How does a protein grip a surface where charged side chains lie among small nonpolar patches? Covering the nonpolar parts is favorable, but burying a charge without a partner is costly. A nanobody faces this problem on our target, an ester cyclase (or one domain of it). No experiment backs what follows: the structures and binding outcomes are all computed.

Target sequence: MAEDAKGLARRWFEEVWNKKREEAISEMFAEGREARGLPEPDSVIRGPEEFKKFYRVMVQTFPDLHVDLDDLIEEGDRVAVRWTATMTHLGDGLGYAPTKKALTLVGASFLRCEDGKIVEGVNFMDFTRLIGELKK

Starting nanobody: EVQLVESGGGVVQPGGSLRLSCAASGSPVSLYTNAWYRQAPGKQRELVALITTSGNTASADSVKGRFTISRVNAKDTVYLQMNSLRPEDTALYYCYMLYVSDEPVANYWGQGTLVTVSS

The two are predicted to dock like this:
């Protein structure tokens, strides 16, 4: 049974972000491939090891980060996911002293999948608004 | 090897109280963000409360004001004080430890302790 793009996307968010299994990043994100727009529109993360660095900052800053998938639309080997992330500002990994604020970030991810791995990702979210809340 | 053992679960009437304990071995609890998660039948596991290495806490809206997480580093033990229990708090409660540093993220789970709230 081959996992479709929707299945891989569900497993990616659940294993990596909700269960916080860092090793799942190497299992599901293909070497030599790019994730774009995470967190800034012009940001490019190349490969699992760079993703892990970003990931560690986010998990340290928001140790209760949880992602709900609001909608998934699949076409062939591509899936578009609209998601809502909830979190509490409890760490200083983004450079701001913890405010303890409960925060929500809404975004979308466009993923392409090959052989059970994510091979391309383009992400959209209002990260600037999130950072603005950490400063207050 | 890090191991977590929960205790203190049981059957209690609505409005009652329980105190859950999580005994950690293999590494000091002070190095981790410590948390309690729960899983009710037919539902996904959800965060109940957590406490960071620096002592900052957060809890789910559904338990805010009723549940308090605490940690005693000298005993390597994490607690969840549960007051004003409701039937919807019935679940298997898991102790959780999260290590985040410049090194790979690691996490550890206990086996769970069952809390049943019924009249």
């Amino acid at each position: 049974m081959a996992e479709d793009a929707k299945g891989l996307a569900r497993r990616w968010f659940e294993e990596v972000w909700n269960k916080k299994r860092e090793e799942a990043i190497s299992e599901m994100f293909a070497e030599g491939r790019e994730a774009r727009g995470l967190p800034e529109p012009d940001s490019v993360i190349r490969g699992p090891e760079e993703f892990k660095k970003f990931y560690r900052v986010m998990v340290q800053t928001f140790p209760d980060l949880h992602v709900d998938l609001d909608d998934l639309i699949e076409e062939g080997d591509r899936v578009a996911v609209r998601w809502t992330a909830t979190m509490t500002h409890l760490g200083d990994g983004l450079g701001y002293a913890p405010t303890k604020k409960a925060l929500t970030l809404v975004g979308a991810s466009f993923l392409r999948c090959e052989d059970g791995k994510i091979v391309e990702g383009v992400n959209f979210m209002d990260f600037t608004r999130l950072i603005g809340e950490l400063k207050k | 090897e890090v191991q977590l053992v929960e205790s203190g679960g049981g059957v209690v009437q609505p409005g009652g109280s329980l105190r859950l304990s999580c005994a950690a071995s293999g590494s000091p609890v002070s190095l981790y963000t410590n948390a309690w998660y729960r899983q009710a039948p037919g539902k996904q596991r959800e965060l109940v409360a957590l406490i960071t290495t620096s002592g900052n806490t957060a809890s789910a809206d559904s338990v805010k004001g009723r549940f308090t997480i605490s940690r005693v580093n000298a005993k390597d033990t994490v607690y969840l004080q549960m007051n004003s229990l409701r039937p919807e708090d019935t679940a298997l409660y898991y102790c959780y430890m999260l290590y985040v540093s410049d090194e790979p993220v690691a996490n550890y789970w206990g086996q769970g302790t069952l809390v049943t709230v019924s009249s």

Numbering is sequential along each chain, with no antibody scheme. The nanobody's CDR3 lies against the target's helical residues K19, E22, Y55, R56, V59 and Q60 and loop residues K20 and P63. CDR2 meets the target around T88, L90 and K100, and framework L47 rests on target D64. Each step mutates the template, the best nanobody so far, and is compared with it.

What happens with L98V+D102E, both in CDR3?

Prediction: the design ranks far lower, and the start remains the template. L98 sits against target K20, V59 and P63, while D102 hydrogen-bonds through its backbone to target R56. The variant has no reliable pose. Valine may be too short for that patch, but the mutations cannot be judged separately.

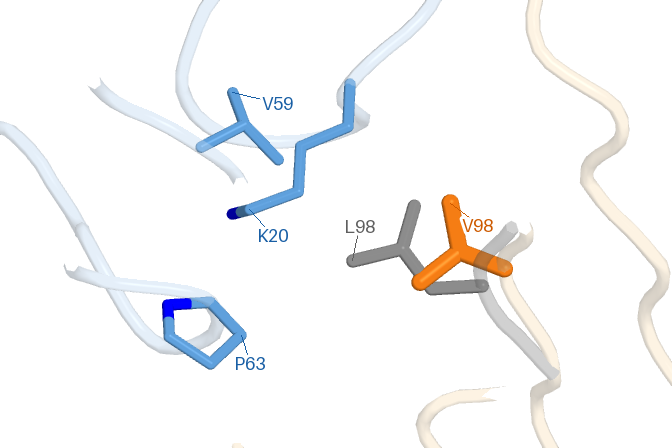
L98V overlaid on the template's pose beside target K20, V59 and P63, with the old side chain gray, the new one orange and target residues blue. These views use one predicted model apiece and draw its polar contacts as dashes; the text follows the consensus of the predictions, so the two can differ.

How about T57V+L98I, in CDR2 and CDR3?

Prediction: binding is much weaker, so neither is kept. T57 only grazes target L90, and the variant cannot be placed with confidence. Isoleucine matches leucine in size but branches closer to the backbone, so shape may matter at 98, though T57V could also be responsible.

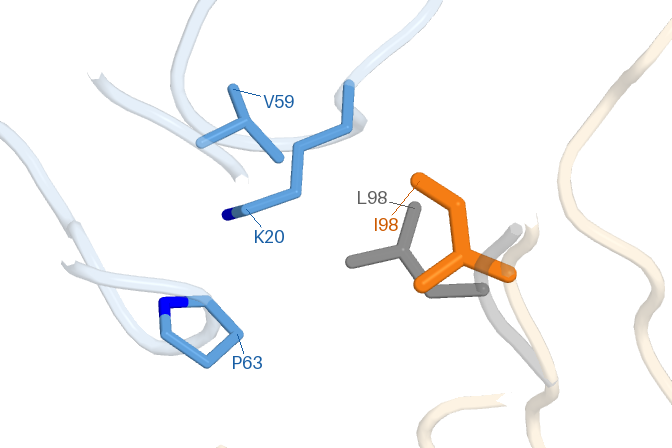
L98I overlaid on the template's pose, with target K20, V59 and P63.

Suppose we add charges in CDR1 and CDR3, with T33R+L98D?

Prediction: computed binding goes sharply down, and the template stands. Again no dependable pose emerges. Aspartate might pair with target K20, but it would also face nonpolar V59 and P63. Arginine, meanwhile, is bulky for a position that only brushes target P63.

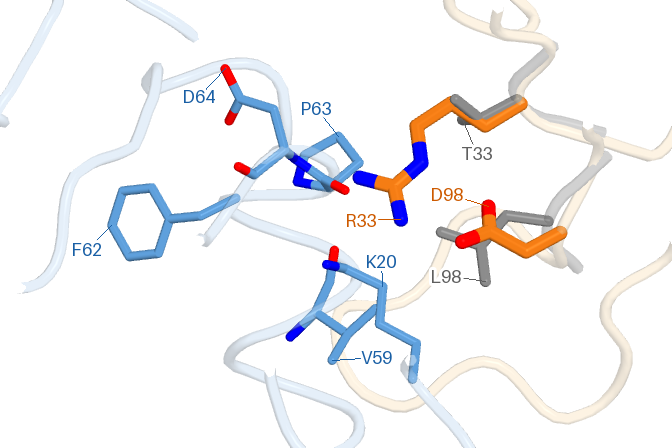
L98D+T33R overlaid on the template's pose, with target K20, V59, F62, P63 and D64.

What does N56L do in CDR2?

Prediction: affinity is higher, and this becomes the template. Asparagine rests against target K100 alone; leucine keeps that contact and adds target L90 and P98. The likely benefit is that it covers a nonpolar patch formed by leucine, proline and the hydrocarbon stem of lysine.

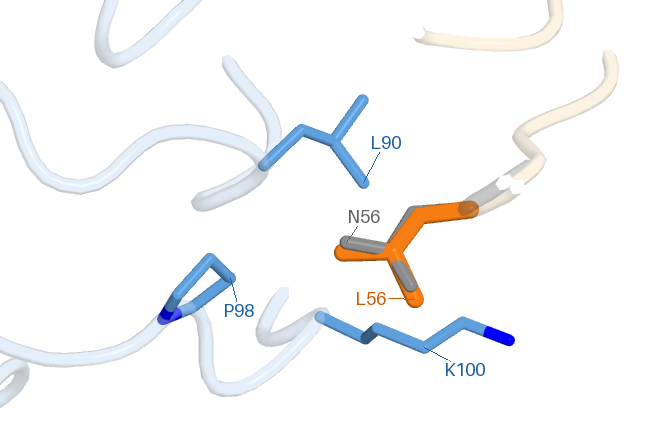
N56L with target L90, P98 and K100.

And D102P, in CDR3?

Prediction: it ranks far lower and is dropped. In the current template D102 only skims target R56. Proline holds no steady target contact, and the binder's L56 loses target K100. Proline restricts the backbone, which may shift how this loop, and with it the nanobody, sits.

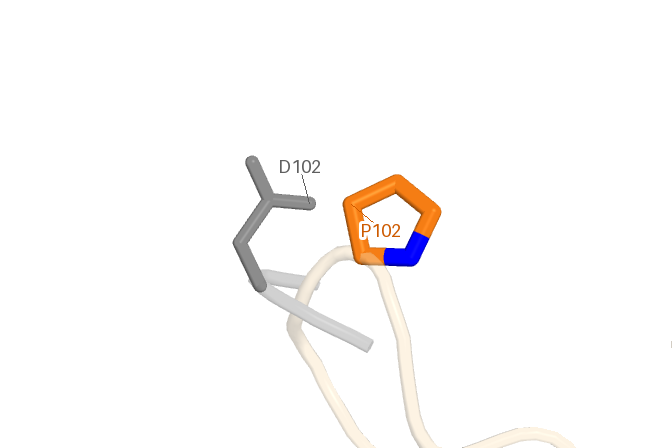
D102P, with the old binder overlaid on the new pose and no target residue near enough to draw.

What about D102P+P104I, within the same loop?

Prediction: computed binding goes up a great deal, and the template now carries N56L+D102P+P104I. The backbones of P102 and E103 both hydrogen-bond to target R56, V105 gains target V59, and L50 gains target D64. Yet I104, like the proline before it, hardly meets target E22 and R56.

Only P104I separates this step from the previous one, so it makes the difference when P102 is present. Replacing the proline at 104 plausibly lets the loop settle into a better shape. P104I is not tested alone.

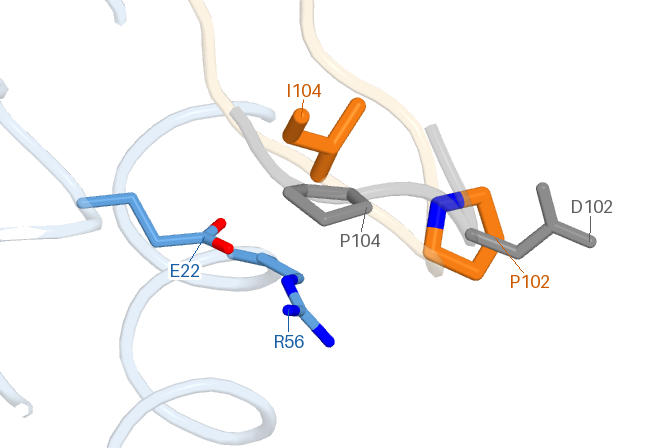
P104I+D102P with target E22 and R56.

What follows from P102N?

Prediction: the ranking is about the same, and P102 stays. Asparagine keeps the backbone hydrogen bond to target R56. Either residue can offer a backbone carbonyl, which suggests that the proline ring is not essential.

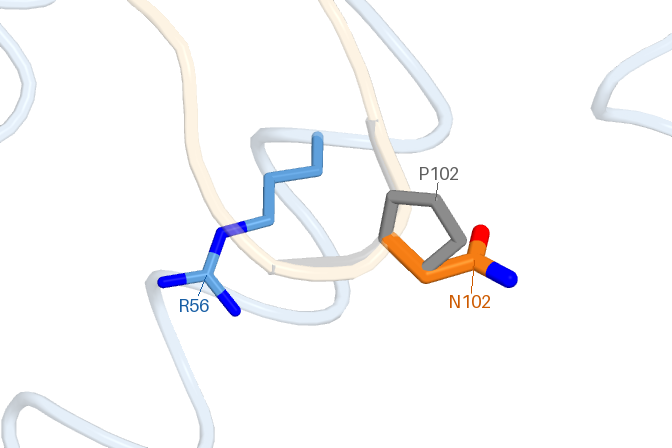
P102N with target R56.

How does T33D fare in CDR1?

Prediction: binding is weaker, so threonine is retained. Both residues just brush target P63, but the binder's L50 loses its contact with target L90. A carboxylate may be unwelcome near the acidic target D64, although the contacts do not establish this.

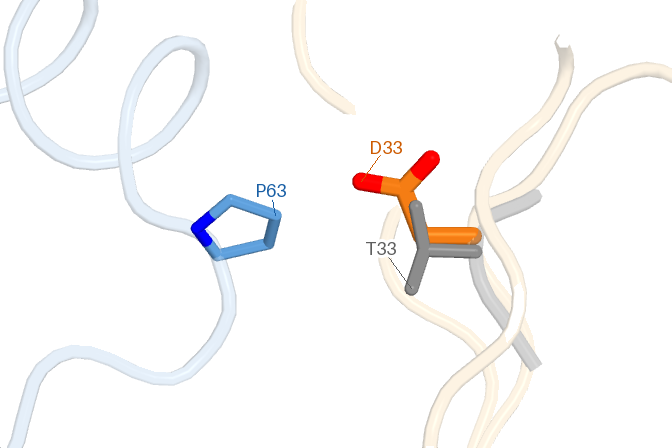
T33D with target P63.

What if CDR3 takes L98M+I104W?

Prediction: affinity is much lower, and the template is unchanged. Methionine still lies against target K20, V59 and P63, and tryptophan remains marginal at target E22 and R56. However, the binder's V105 loses target V59. Either mutation might disturb the loop, and the similar contacts hardly explain so large a drop.

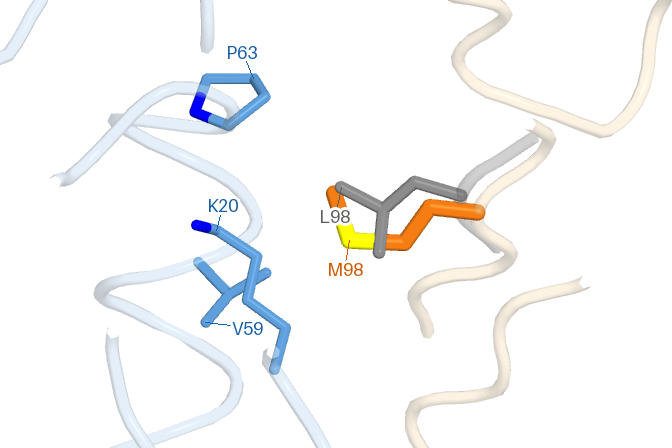
L98M with target K20, V59 and P63.

Now N107E, toward the end of CDR3: what changes?

Prediction: the design ranks far lower and is set aside. N107 hydrogen-bonds to the backbone of target K19 and K20, and with glutamate no credible pose is found. Two lysines might seem to invite an acid, but the partners here are backbone atoms. Asparagine's amide can donate hydrogen bonds to carbonyls, which the longer, charged glutamate cannot.

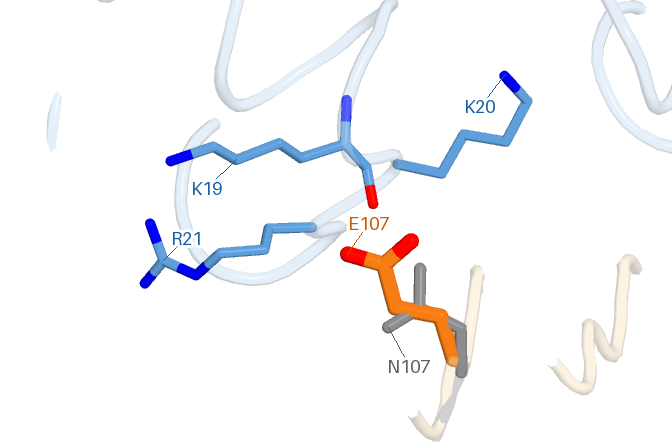
N107E overlaid on the template's pose, with target K19, K20 and R21.

Where does T57P+E103D, in CDR2 and CDR3, take us?

Prediction: computed binding goes down, and we keep the template. D103 preserves the backbone bond to target R56, and P57 grazes target L90 as threonine does. The binder's L50, though, loses target L90. Proline could be distorting CDR2, but neither mutation is isolated.

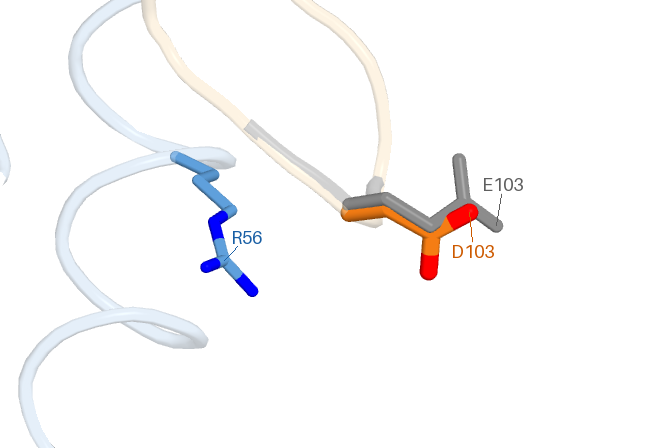
E103D with target R56.

What comes of I104N+V105Y in CDR3?

Prediction: binding is far weaker, so both are discarded. V105 bonds through its backbone to target E22 and nestles against Y55, R56 and V59. Tyrosine instead hydrogen-bonds to target Y55 and the K20 backbone, and lies against E22, Y55 and R56. N104 only skims target R56, which V100 now contacts.

Elsewhere, L50 loses target L90, A58 loses target T88, and L98 loses target K20. The larger ring may win local bonds while displacing the rest of the binder, though I104N could contribute.

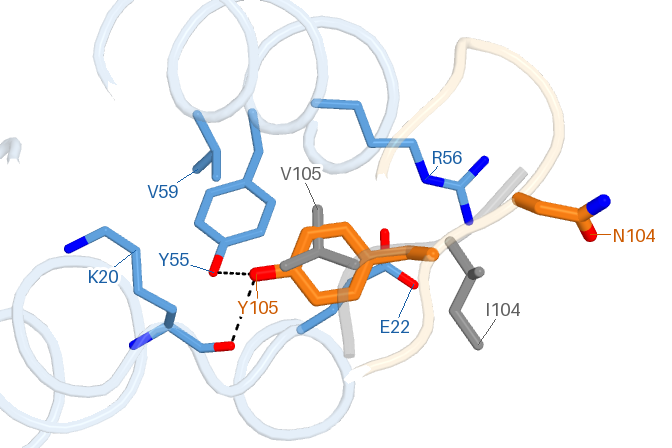
V105Y+I104N with target K20, E22, Y55, R56 and V59.

And if we try A58V+L98R, in CDR2 and CDR3?

Prediction: affinity is much lower, and the template holds. The variant's placement is uncertain. Valine adds bulk where alanine meets target T88, while arginine brings a positive charge beside target K20 and the nonpolar V59 and P63. Either could be the cause.

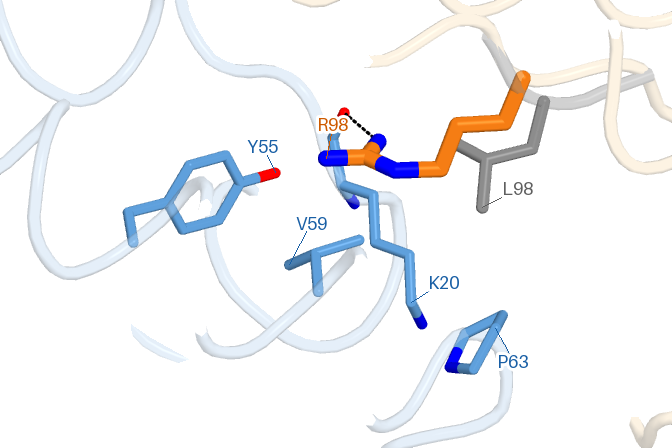
L98R with target K20, Y55, V59 and P63.

What is the effect of Y96T+N107D in CDR3?

Prediction: this ranks far lower and is not carried forward. No trustworthy pose results. Y96 has only slight contact with target K19 and K20, but may support the loop. Aspartate keeps asparagine's size while losing its donor group, consistent with the reading of N107E, although Y96T clouds the comparison.

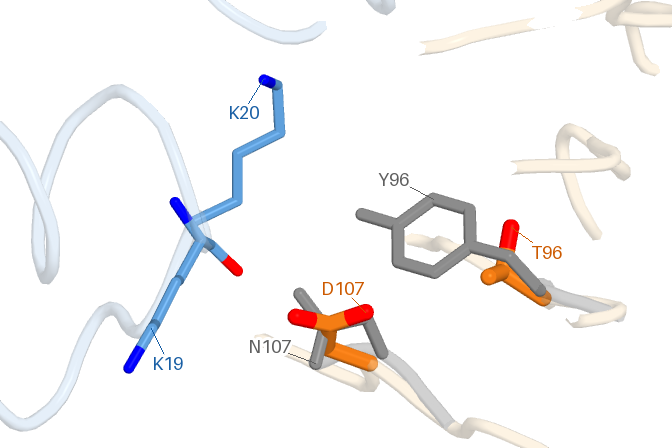
N107D+Y96T overlaid on the template's pose, with target K19 and K20.

How does CDR3 respond to V100Y+S101G?

Prediction: computed binding goes steeply down, leaving the template in place. V100 rests on target Q60 and S101 brushes target R56, whereas the variant has no convincing pose. Tyrosine may crowd the helix, or glycine may loosen the loop.

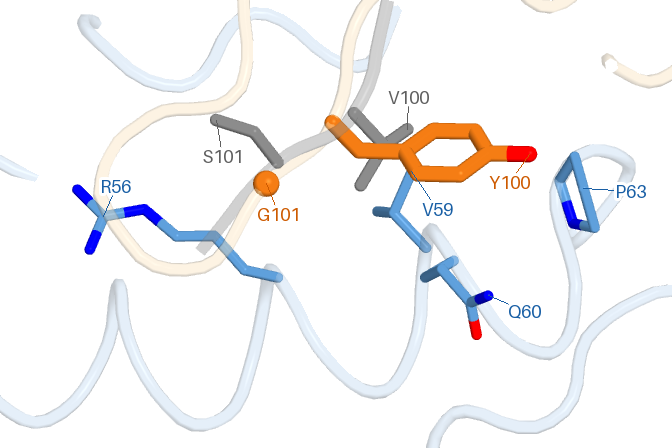
V100Y+S101G overlaid on the template's pose, with target R56, V59, Q60 and P63.

The best design is therefore N56L+D102P+P104I, which ranks far higher than the start and has a confidently predicted interface.

Final nanobody: EVQLVESGGGVVQPGGSLRLSCAASGSPVSLYTNAWYRQAPGKQRELVALITTSGLTASADSVKGRFTISRVNAKDTVYLQMNSLRPEDTALYYCYMLYVSPEIVANYWGQGTLVTVSS

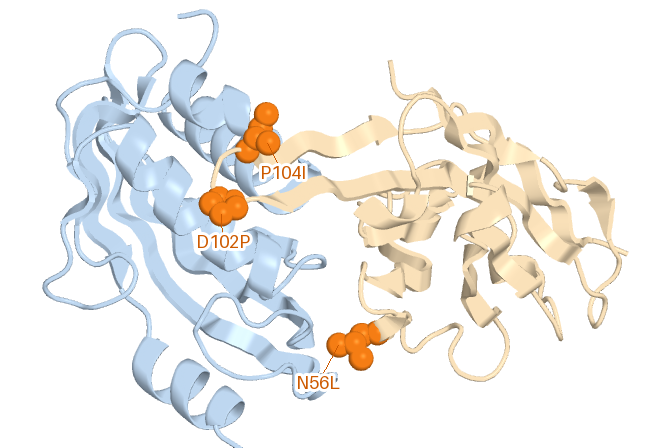
The final complex, with the target pale blue, the binder pale orange and the side chains that differ from the start as orange spheres.

So what does this target want? In CDR2, the predictions favor leucine at 56, covering target L90, P98 and K100. Around it, L50 and T52 meet target L90, the small A58 meets target T88, and L47 and L50 reach target D64.

In CDR3, they favor a loop that presents the backbone of 102 and 103 to target R56, with proline or asparagine at 102 and isoleucine at 104. Compact valines suit 100, on target Q60, and 105, by target E22, Y55, R56 and V59. The neutral amide of N107 serves the backbone of target K19 and K20. Leucine is the choice at 98, against target K20, V59 and P63, although every alternative comes paired with another mutation.

The predictions argue against acids at binder positions 33 and 107, against prolines at both 102 and 104, and, less certainly, against aromatic bulk at 100, 104 or 105. Although the site is rich in charges, the favored binder meets it mainly through nonpolar packing and backbone hydrogen bonds.